Mutations in a minibinder against a YCII-related domain-containing protein

The target was a YCII-related domain-containing protein from Actinomycetota.

Target sequence: MKYAMLIYGDDSQWVDLPGEEKVKLRAEEMPRWVALFEELQKADPDVSGHELDGRTTAKVVRVRDGERIVTDGPFAETKEVVGGVFLADLPDLDEAIRLASQIPVAEMGSIEIRPVVQ

Starting minibinder: SEEKRELIEEFAELMERLVEIVSDDEPDIDDIDEILYQMAEILEELLDEGVNAFILLWMFKEVLKYVKSIFEGDEKYKEFVESFKKLVKRIREN

Predicted starting complex, target first:
């Protein structure tokens, strides 16, 4: 079954870090990310994932009474915002939960897992 | 595999060395170019070993943002950007 894994975190801690600190953190997490993707690829060779830019790049579009309304920022005022997404075909929800727990962001943020409607 | 793990560790070490070099008062762009070239070679080897192209590009992207922030406006930066675009195209085509 295909699952979406939505990665939520407080991007204010990441966005404001000096560039050298971002590179160091990326280097420290690199083996964990590679190991995770190897497992995802074994389950689904077509696994896809994308990192999203920070909350200040977000736009929300609504249409009300035929009028387009565009506002800045994420729809909800929350501390955690979506920062990434994976789509993977996995055997079951238990396996999706196991793999999501290996995402480094899960230690300080949240991973939302949802089956994709067929 | 052990070969993939060694390549990943070498890449991470190069990322940390890059930070050290750019943190100097007078960083030498030729030293940075050499480290970036070594990192690109490792990415190509990891791609040949079957590592996912997305994760490879994602890992290298943060390094490139950092280098850009240090050398924005430098003539050698333009050459670097062109070399990087070629590497990204090669990775996506595999």
């Amino acid at each position: 079954m295909k699952y979406a894994m939505l990665i939520y975190g407080d991007d204010s801690q990441w966005v404001d870090l000096p560039g050298e600190e971002k590179v160091k953190l990326r280097a420290e997490e690199m083996p964990r990310w590679v190991a995770l993707f190897e497992e995802l690829q074994k389950a689904d060779p077509d696994v896809s994932g994308h990192e999203l830019d920070g909350r200040t790049t977000a736009k929300v579009v609504r249409v009300r009474d035929g009028e387009r309304i565009v506002t800045d920022g994420p729809f909800a005022e929350t501390k955690e915002v979506v920062g990434g997404v994976f789509l993977a075909d996995l055997p079951d929800l238990d396996e999706a939960i196991r793999l999501a727990s290996q995402i480094p962001v899960a230690e300080m943020g949240s991973i939302e897992i949802r089956p994709v409607v067929q | 595999s052990e070969e993939k793990r060694e390549l990943i560790e070498e890449f991470a070490e190069l990322m940390e060395r890059l930070v050290e070099i750019v943190s100097d008062d007078e960083p030498d762009i030729d030293d940075i170019d050499e480290i970036l070239y070594q990192m690109a070679e490792i990415l190509e080897e990891l791609l040949d070993e079957g590592v996912n192209a997305f994760i490879l590009l994602w890992m290298f992207k943060e390094v490139l943002k950092y280098v850009k922030s240090i050398f924005e406006g430098d003539e050698k930066y333009k050459e670097f950007v062109e070399s990087f675009k070629k590497l990204v195209k090669r990775i996506r085509e595999n």

All structures and binding effects here were computed rather than measured, and the predictions may be mistaken.

The first design, F11Y+M15R, was predicted to be damaging. In the binder's first helix, Phe11 had rested on the target's Met30, and Met15 on its Val23, Arg26 and Ala27. The variant had no reliable placement. A positive charge near the target's Arg26 may have been unwelcome, but neither mutation was tested alone.

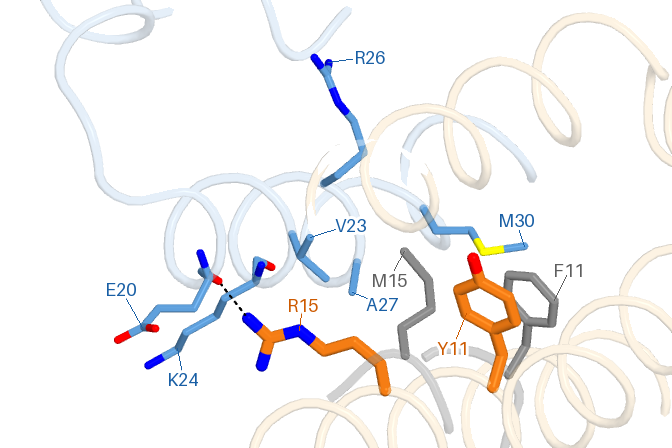
M15R+F11Y beside target Val23, Arg26, Ala27 and Met30, with old side chains gray, new ones orange and target residues blue. The close-ups each come from a single predicted structure, whose polar contacts are dashed; the description keeps to bonds found in a majority of the models.

M15Y+E16M+E62V left predicted affinity about level. The binder's Tyr15 kept the methionine's partners and reached target Met30, while its Met16 settled against Ala27. In the binder's third helix, Val62 gave up the glutamate's salt bridge to target Arg26 and its contact with Trp14. Gains and losses may have cancelled, and the starting sequence remained the working design.

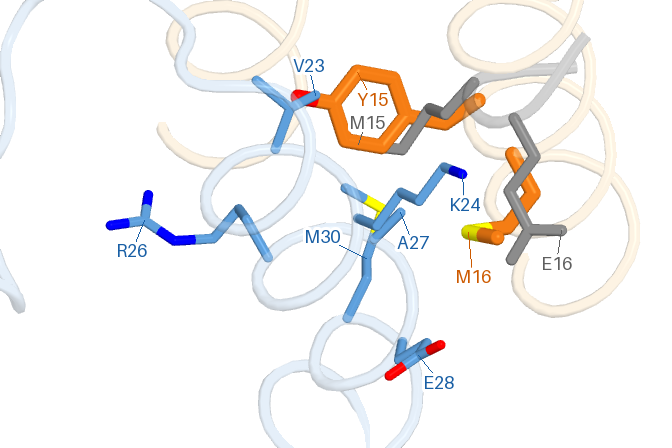
M15Y+E16M with target Val23, Arg26, Ala27 and Met30.

N52P+I55A+W58Y brought a predicted gain and became the working design. The binder's Trp58 had hydrogen-bonded to target Glu51; Tyr58 instead bonded to Arg26, including its backbone, and to Trp33, and lay against Met30 and Phe37. The smaller Ala55 retained only target Phe37, loop residue 52 moved from Phe37 to Gln41, and the binder's Phe54 gained target Val47 and Ser48. Smaller side chains perhaps let the third helix seat more closely.

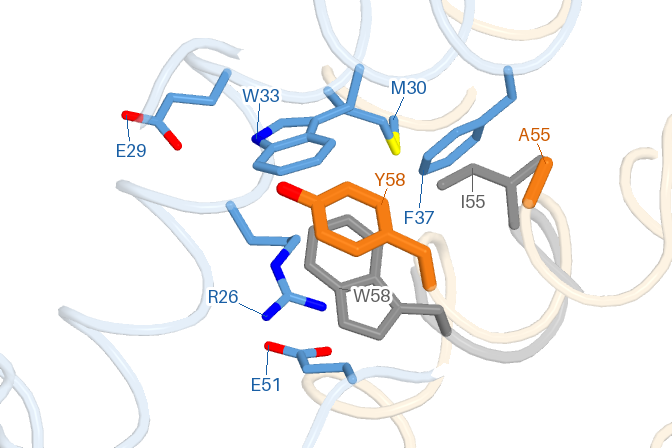
W58Y+I55A with target Arg26, Met30, Trp33, Phe37 and Glu51.

With V19W+A55Y+Y66Q, predicted affinity fell sharply. The binder's Val19 had met target Glu20, Val23 and Lys24, its Ala55 had met Phe37, and its Tyr66 had covered Gly19, Glu20 and Val23. No dependable complex emerged. Large rings may have crowded the small sites, while glutamine offered less nonpolar surface.

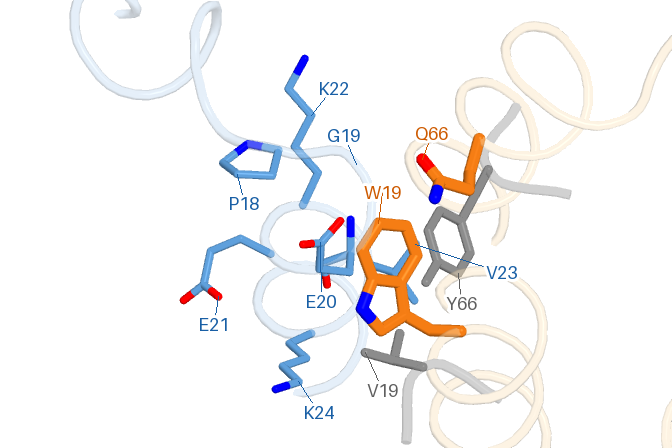
V19W+Y66Q, laid onto the earlier design's pose, near target Gly19, Glu20, Val23 and Lys24.

K4A+E62Q+Y66Q was predicted to be severely damaging. The binder's Lys4 had only grazed target Glu38, whereas its Glu62 had formed a salt bridge with Arg26, albeit near the like-charged Glu51. The variant's position was uncertain. Since an earlier design had tolerated losing that bridge, suspicion fell more on the recurring Y66Q.

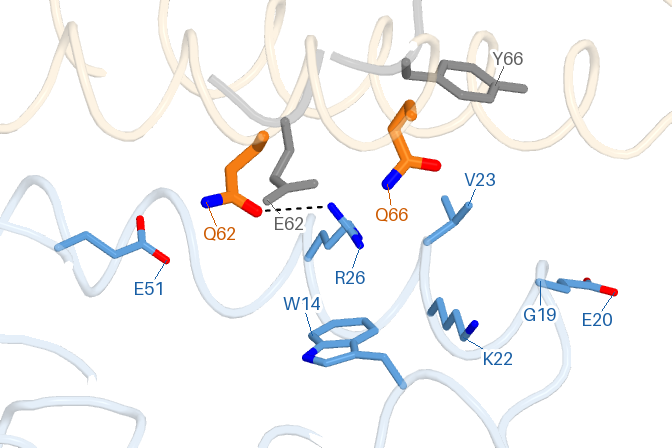
E62Q+Y66Q with target Gly19, Glu20, Val23, Arg26 and Glu51.

A large predicted loss followed M15Y+V19G+M59L. The binder's Met15 and Val19 had lain along the target helix bearing Val23, and its Met59 against Met30 and Val34. The variant could not be placed with confidence. Tyr15 had been tolerated before, so glycine, which removes a side chain and tends to destabilize helices, was a plausible cause, though Leu59 could not be excluded.

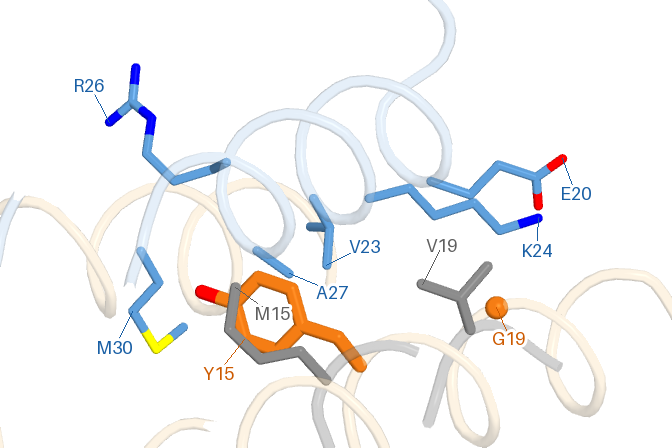
M15Y+V19G with target Glu20, Val23, Lys24, Arg26, Ala27 and Met30.

Predicted affinity fell with M15L+V63F. The binder's Met15 had spanned target Val23, Arg26, Ala27 and Met30, but Leu15 reached only Val23, and Phe63 merely brushed Val23, as the valine had. The binder's Tyr58 also lost target Phe37 and its hydrogen bond to Trp33. Branched leucine may have followed this helical surface less well than flexible methionine.

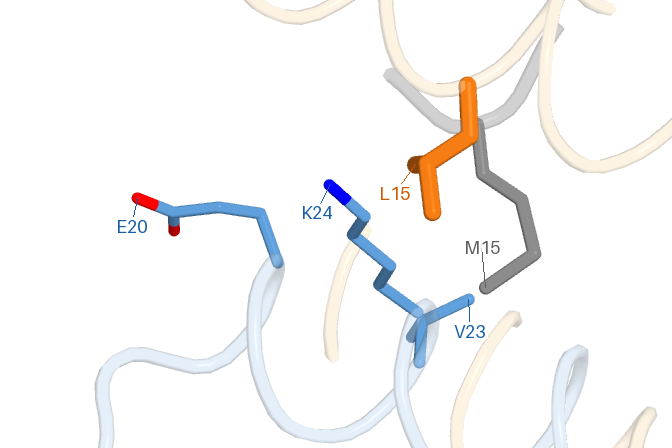
M15L, with the old binder laid onto the new pose, near target Glu20, Val23 and Lys24.

A55D+Y58I+K61D produced a steep predicted loss, with no trustworthy binding arrangement. Isoleucine lacked the ring that the binder's Tyr58 had set among target Arg26, Met30, Trp33 and Phe37. The aspartates put negative charge where the binder had faced the target's nonpolar Phe37 and acidic Glu51. Any of these changes could have hurt.

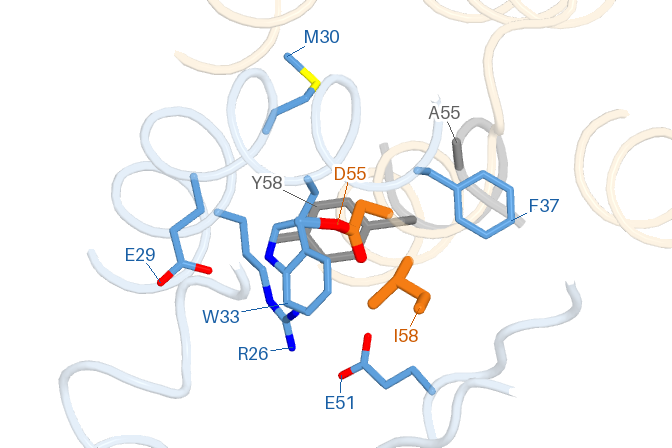
Y58I+A55D with target Arg26, Met30, Trp33, Phe37 and Glu51.

P52L+F54L+Y58K was also predicted to be highly damaging. The binder's Pro52 had touched target Gln41, and its Phe54 had nestled among Phe37, Val47, Ser48, Gly49 and Phe86. The variant's orientation was unresolved. Losing both aromatic rings probably reduced the fit, and lysine brought positive charge to a site beside target Arg26.

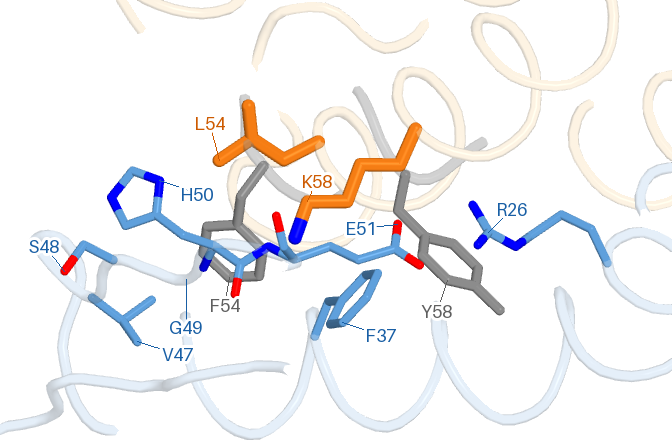
Y58K+F54L, laid onto the earlier design's pose, near target Arg26, Phe37, Val47 and Gly49.

For F54Y+Y58D, predicted affinity dropped steeply and no convincing complex was found. Although aspartate might have paired with target Arg26, it could not cover Met30, Trp33 and Phe37 as the binder's Tyr58 had. Tyr54 also added a hydroxyl to a largely nonpolar site. Their separate costs remained unknown.

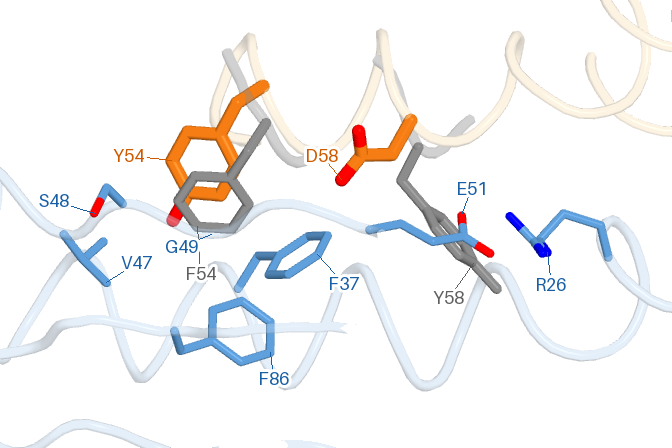
Y58D+F54Y with target Arg26, Phe37, Val47, Glu51 and Phe86.

E20A+Y66L was predicted to be advantageous and was carried forward. The binder's Leu66 covered target Gly19, Glu20 and Val23 just as tyrosine had, so this patch evidently needed no ring. Binder position 20 made no lasting contact before or after. The binder's Glu62 gained target Val23, while its Tyr58 lost the hydrogen bond to Trp33. These shifts did not clearly explain the gain.

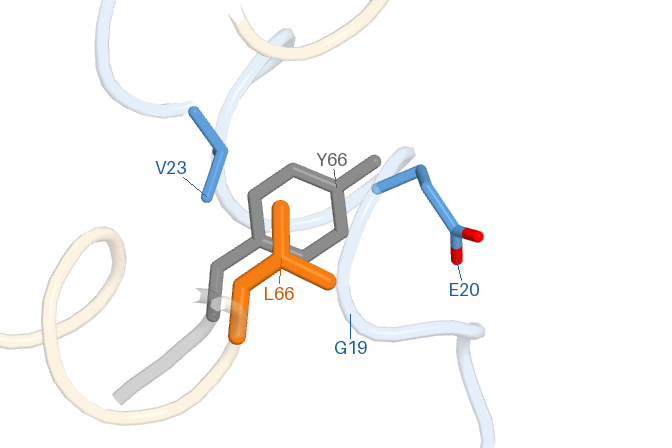
Y66L with target Gly19, Glu20 and Val23.

A12N+E16D+F54L gave a large predicted loss. The binder's Asn12 only skimmed target Ala27, on which alanine had rested, and Asp16 lost the glutamate's faint contact there. Leu54 kept target Phe37, Val47 and Gly49 but missed Ser48 and Phe86, and the binder's Gly50 lost a backbone hydrogen bond to target Gln41. Poorer filling at 54 and weaker helix formers at 12 and 16 may both have contributed.

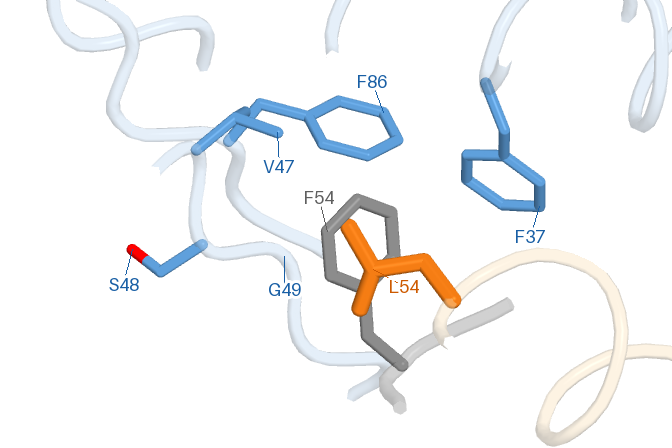
F54L with target Phe37, Val47, Ser48, Gly49 and Phe86.

Predicted affinity fell far with M15F+Y58F+K65I. The binder's Phe15 no longer reached target Arg26. Its Phe58 kept Trp33 and Phe37 but lost Met30 and Arg26, including the backbone hydrogen bond, and Ile65 gave up the lysine's salt bridge to target Asp53. The combination seemed to loosen the hold around Arg26, without singling out a mutation.

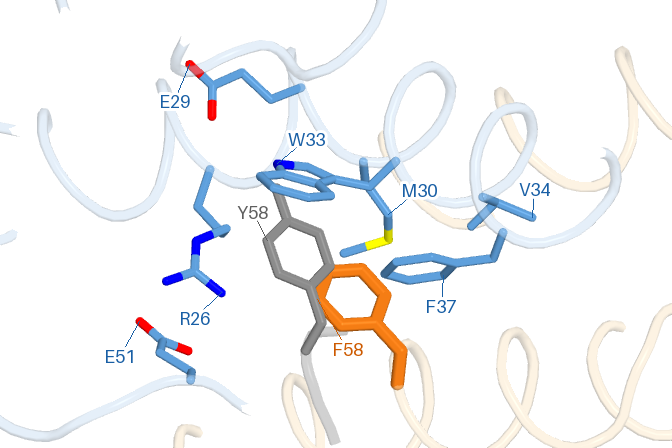
Y58F with target Arg26, Met30, Trp33 and Phe37.

S1G+K61R+L66Q was predicted to be strongly damaging. Binder position 1 stayed away from the target, and Arg61 gained a salt bridge to target Glu51. Gln66, however, kept only Gly19 of the leucine's partners, releasing Glu20 and Val23. Every design with Gln66 had fared badly, suggesting that this patch favored a nonpolar cover.

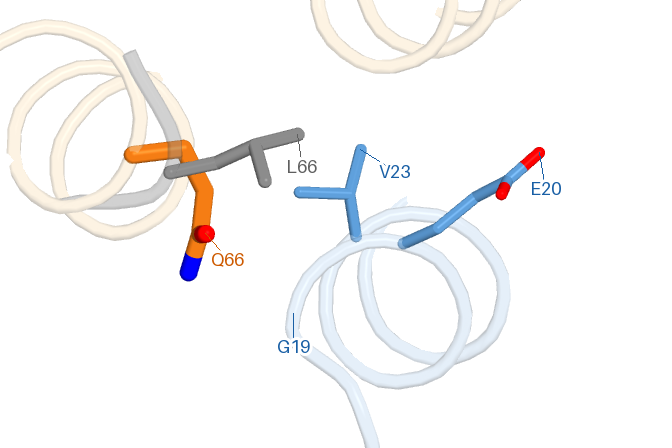
L66Q with target Gly19, Glu20 and Val23.

A53K+F54M was predicted to be tolerated, and the working design stayed unchanged. The binder's Lys53 came lightly against target Gln41, where alanine had made no lasting contact. Met54 lost target Gly49 but held Phe37, Val47, Ser48 and Phe86. Its long, flexible chain apparently substituted for the ring, reaching Phe86 where leucine had not.

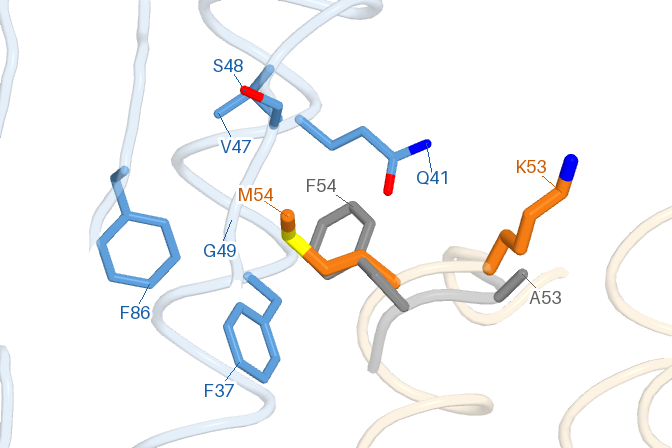
F54M+A53K, with the old binder laid onto the new pose, near target Phe37, Gln41, Val47 and Phe86.

M15Y+S69E led to a heavy predicted loss. The binder's Tyr15 retained only target Val23, and its Tyr58 lost hold of target Arg26. Neither serine nor glutamate at binder position 69 made a lasting contact. Tyrosine had fitted at 15 in an earlier background, so its effect may have depended on the surrounding residues, or the added charge may have acted indirectly.

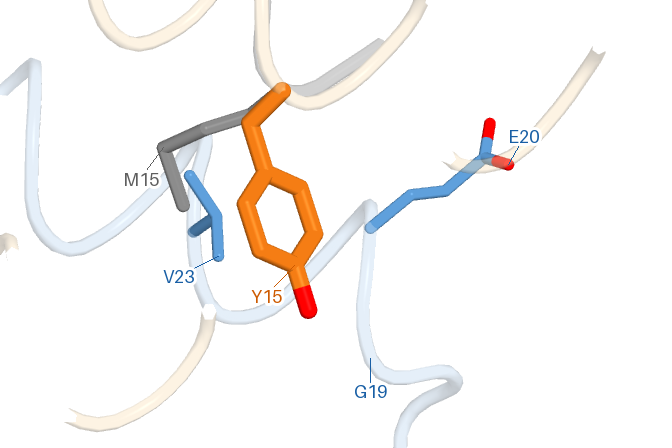
M15Y, with the old binder laid onto the new pose, near target Gly19, Glu20 and Val23.

Predicted affinity rose with I8V+A12I, which became the working design. In the binder's first helix, Val8 kept target Val34 and added Met30, while Ile12 lay against Met30 and Pro31 instead of the alanine's partner, Ala27. Shifting bulk one turn along the helix seemed to suit this nonpolar stretch, although the binder's Met59 lost target Val34.

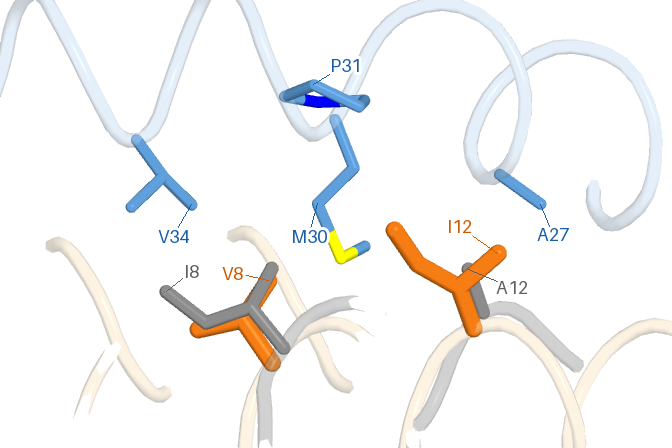
I8V+A12I with target Ala27, Met30, Pro31 and Val34.

A55V+Y58F made little difference to predicted affinity and was not kept. The binder's Val55 still met target Phe37. Phe58 preserved the tyrosine's contacts, including the backbone hydrogen bond to target Arg26, and added Glu51. The hydroxyl therefore appeared dispensable here, and the earlier loss with Phe58 probably involved its accompanying mutations.

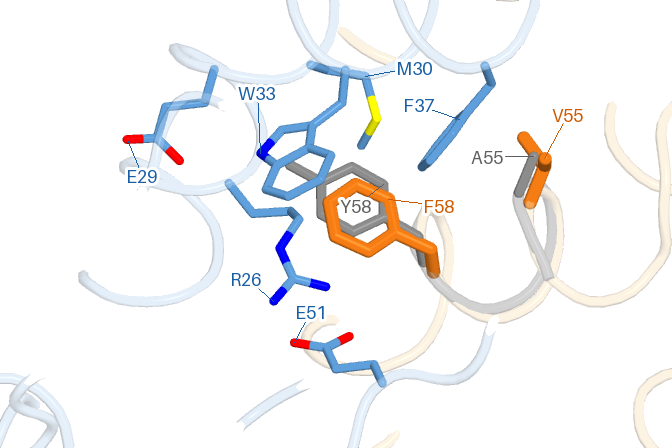
Y58F+A55V with target Arg26, Met30, Trp33, Phe37 and Glu51.

The best design overall combined I8V+A12I+E20A+N52P+I55A+W58Y+Y66L. It showed a large predicted gain over the start, with a confidently modelled interface.

Final minibinder: SEEKRELVEEFIELMERLVAIVSDDEPDIDDIDEILYQMAEILEELLDEGVPAFALLYMFKEVLKLVKSIFEGDEKYKEFVESFKKLVKRIREN

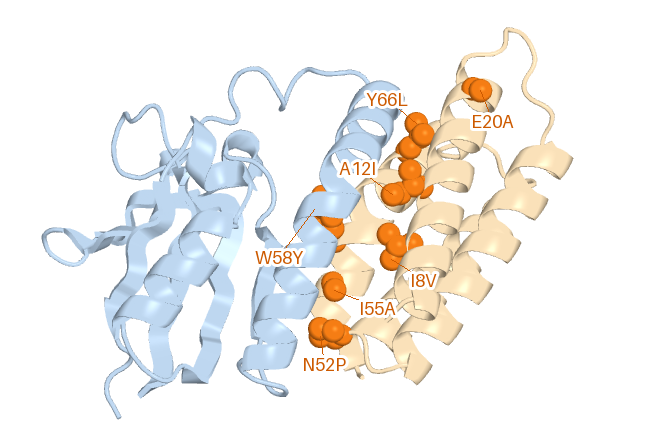
The whole final complex, with the target pale blue, the binder pale orange and side chains that differ from the start as orange spheres.

The predictions favored a largely nonpolar face built from the binder's first and third helices. Position 58 suited tyrosine or phenylalanine against target Arg26, Met30, Trp33 and Phe37. Position 54 suited phenylalanine or methionine, reaching target Phe37, Val47 and Phe86, with Pro52 and a small alanine or valine at 55 nearby. Leucine at 66 covered the target's Gly19, Glu20 and Val23. Along the first helix, Val8 and Ile12 fitted around target Met30, Met15 was the most dependable choice across Val23 to Met30, and Val19 lay beside Val23. At the edge, the binder's Lys65 paired with target Asp53.

The predictions disfavored designs with glutamine at 66, nonaromatic residues at 58, leucine or tyrosine at 54, a large ring or a charge at 55, glycine or tryptophan at 19, and arginine, leucine or phenylalanine at 15. Because mutations always came in groups, these preferences were inferences from combinations.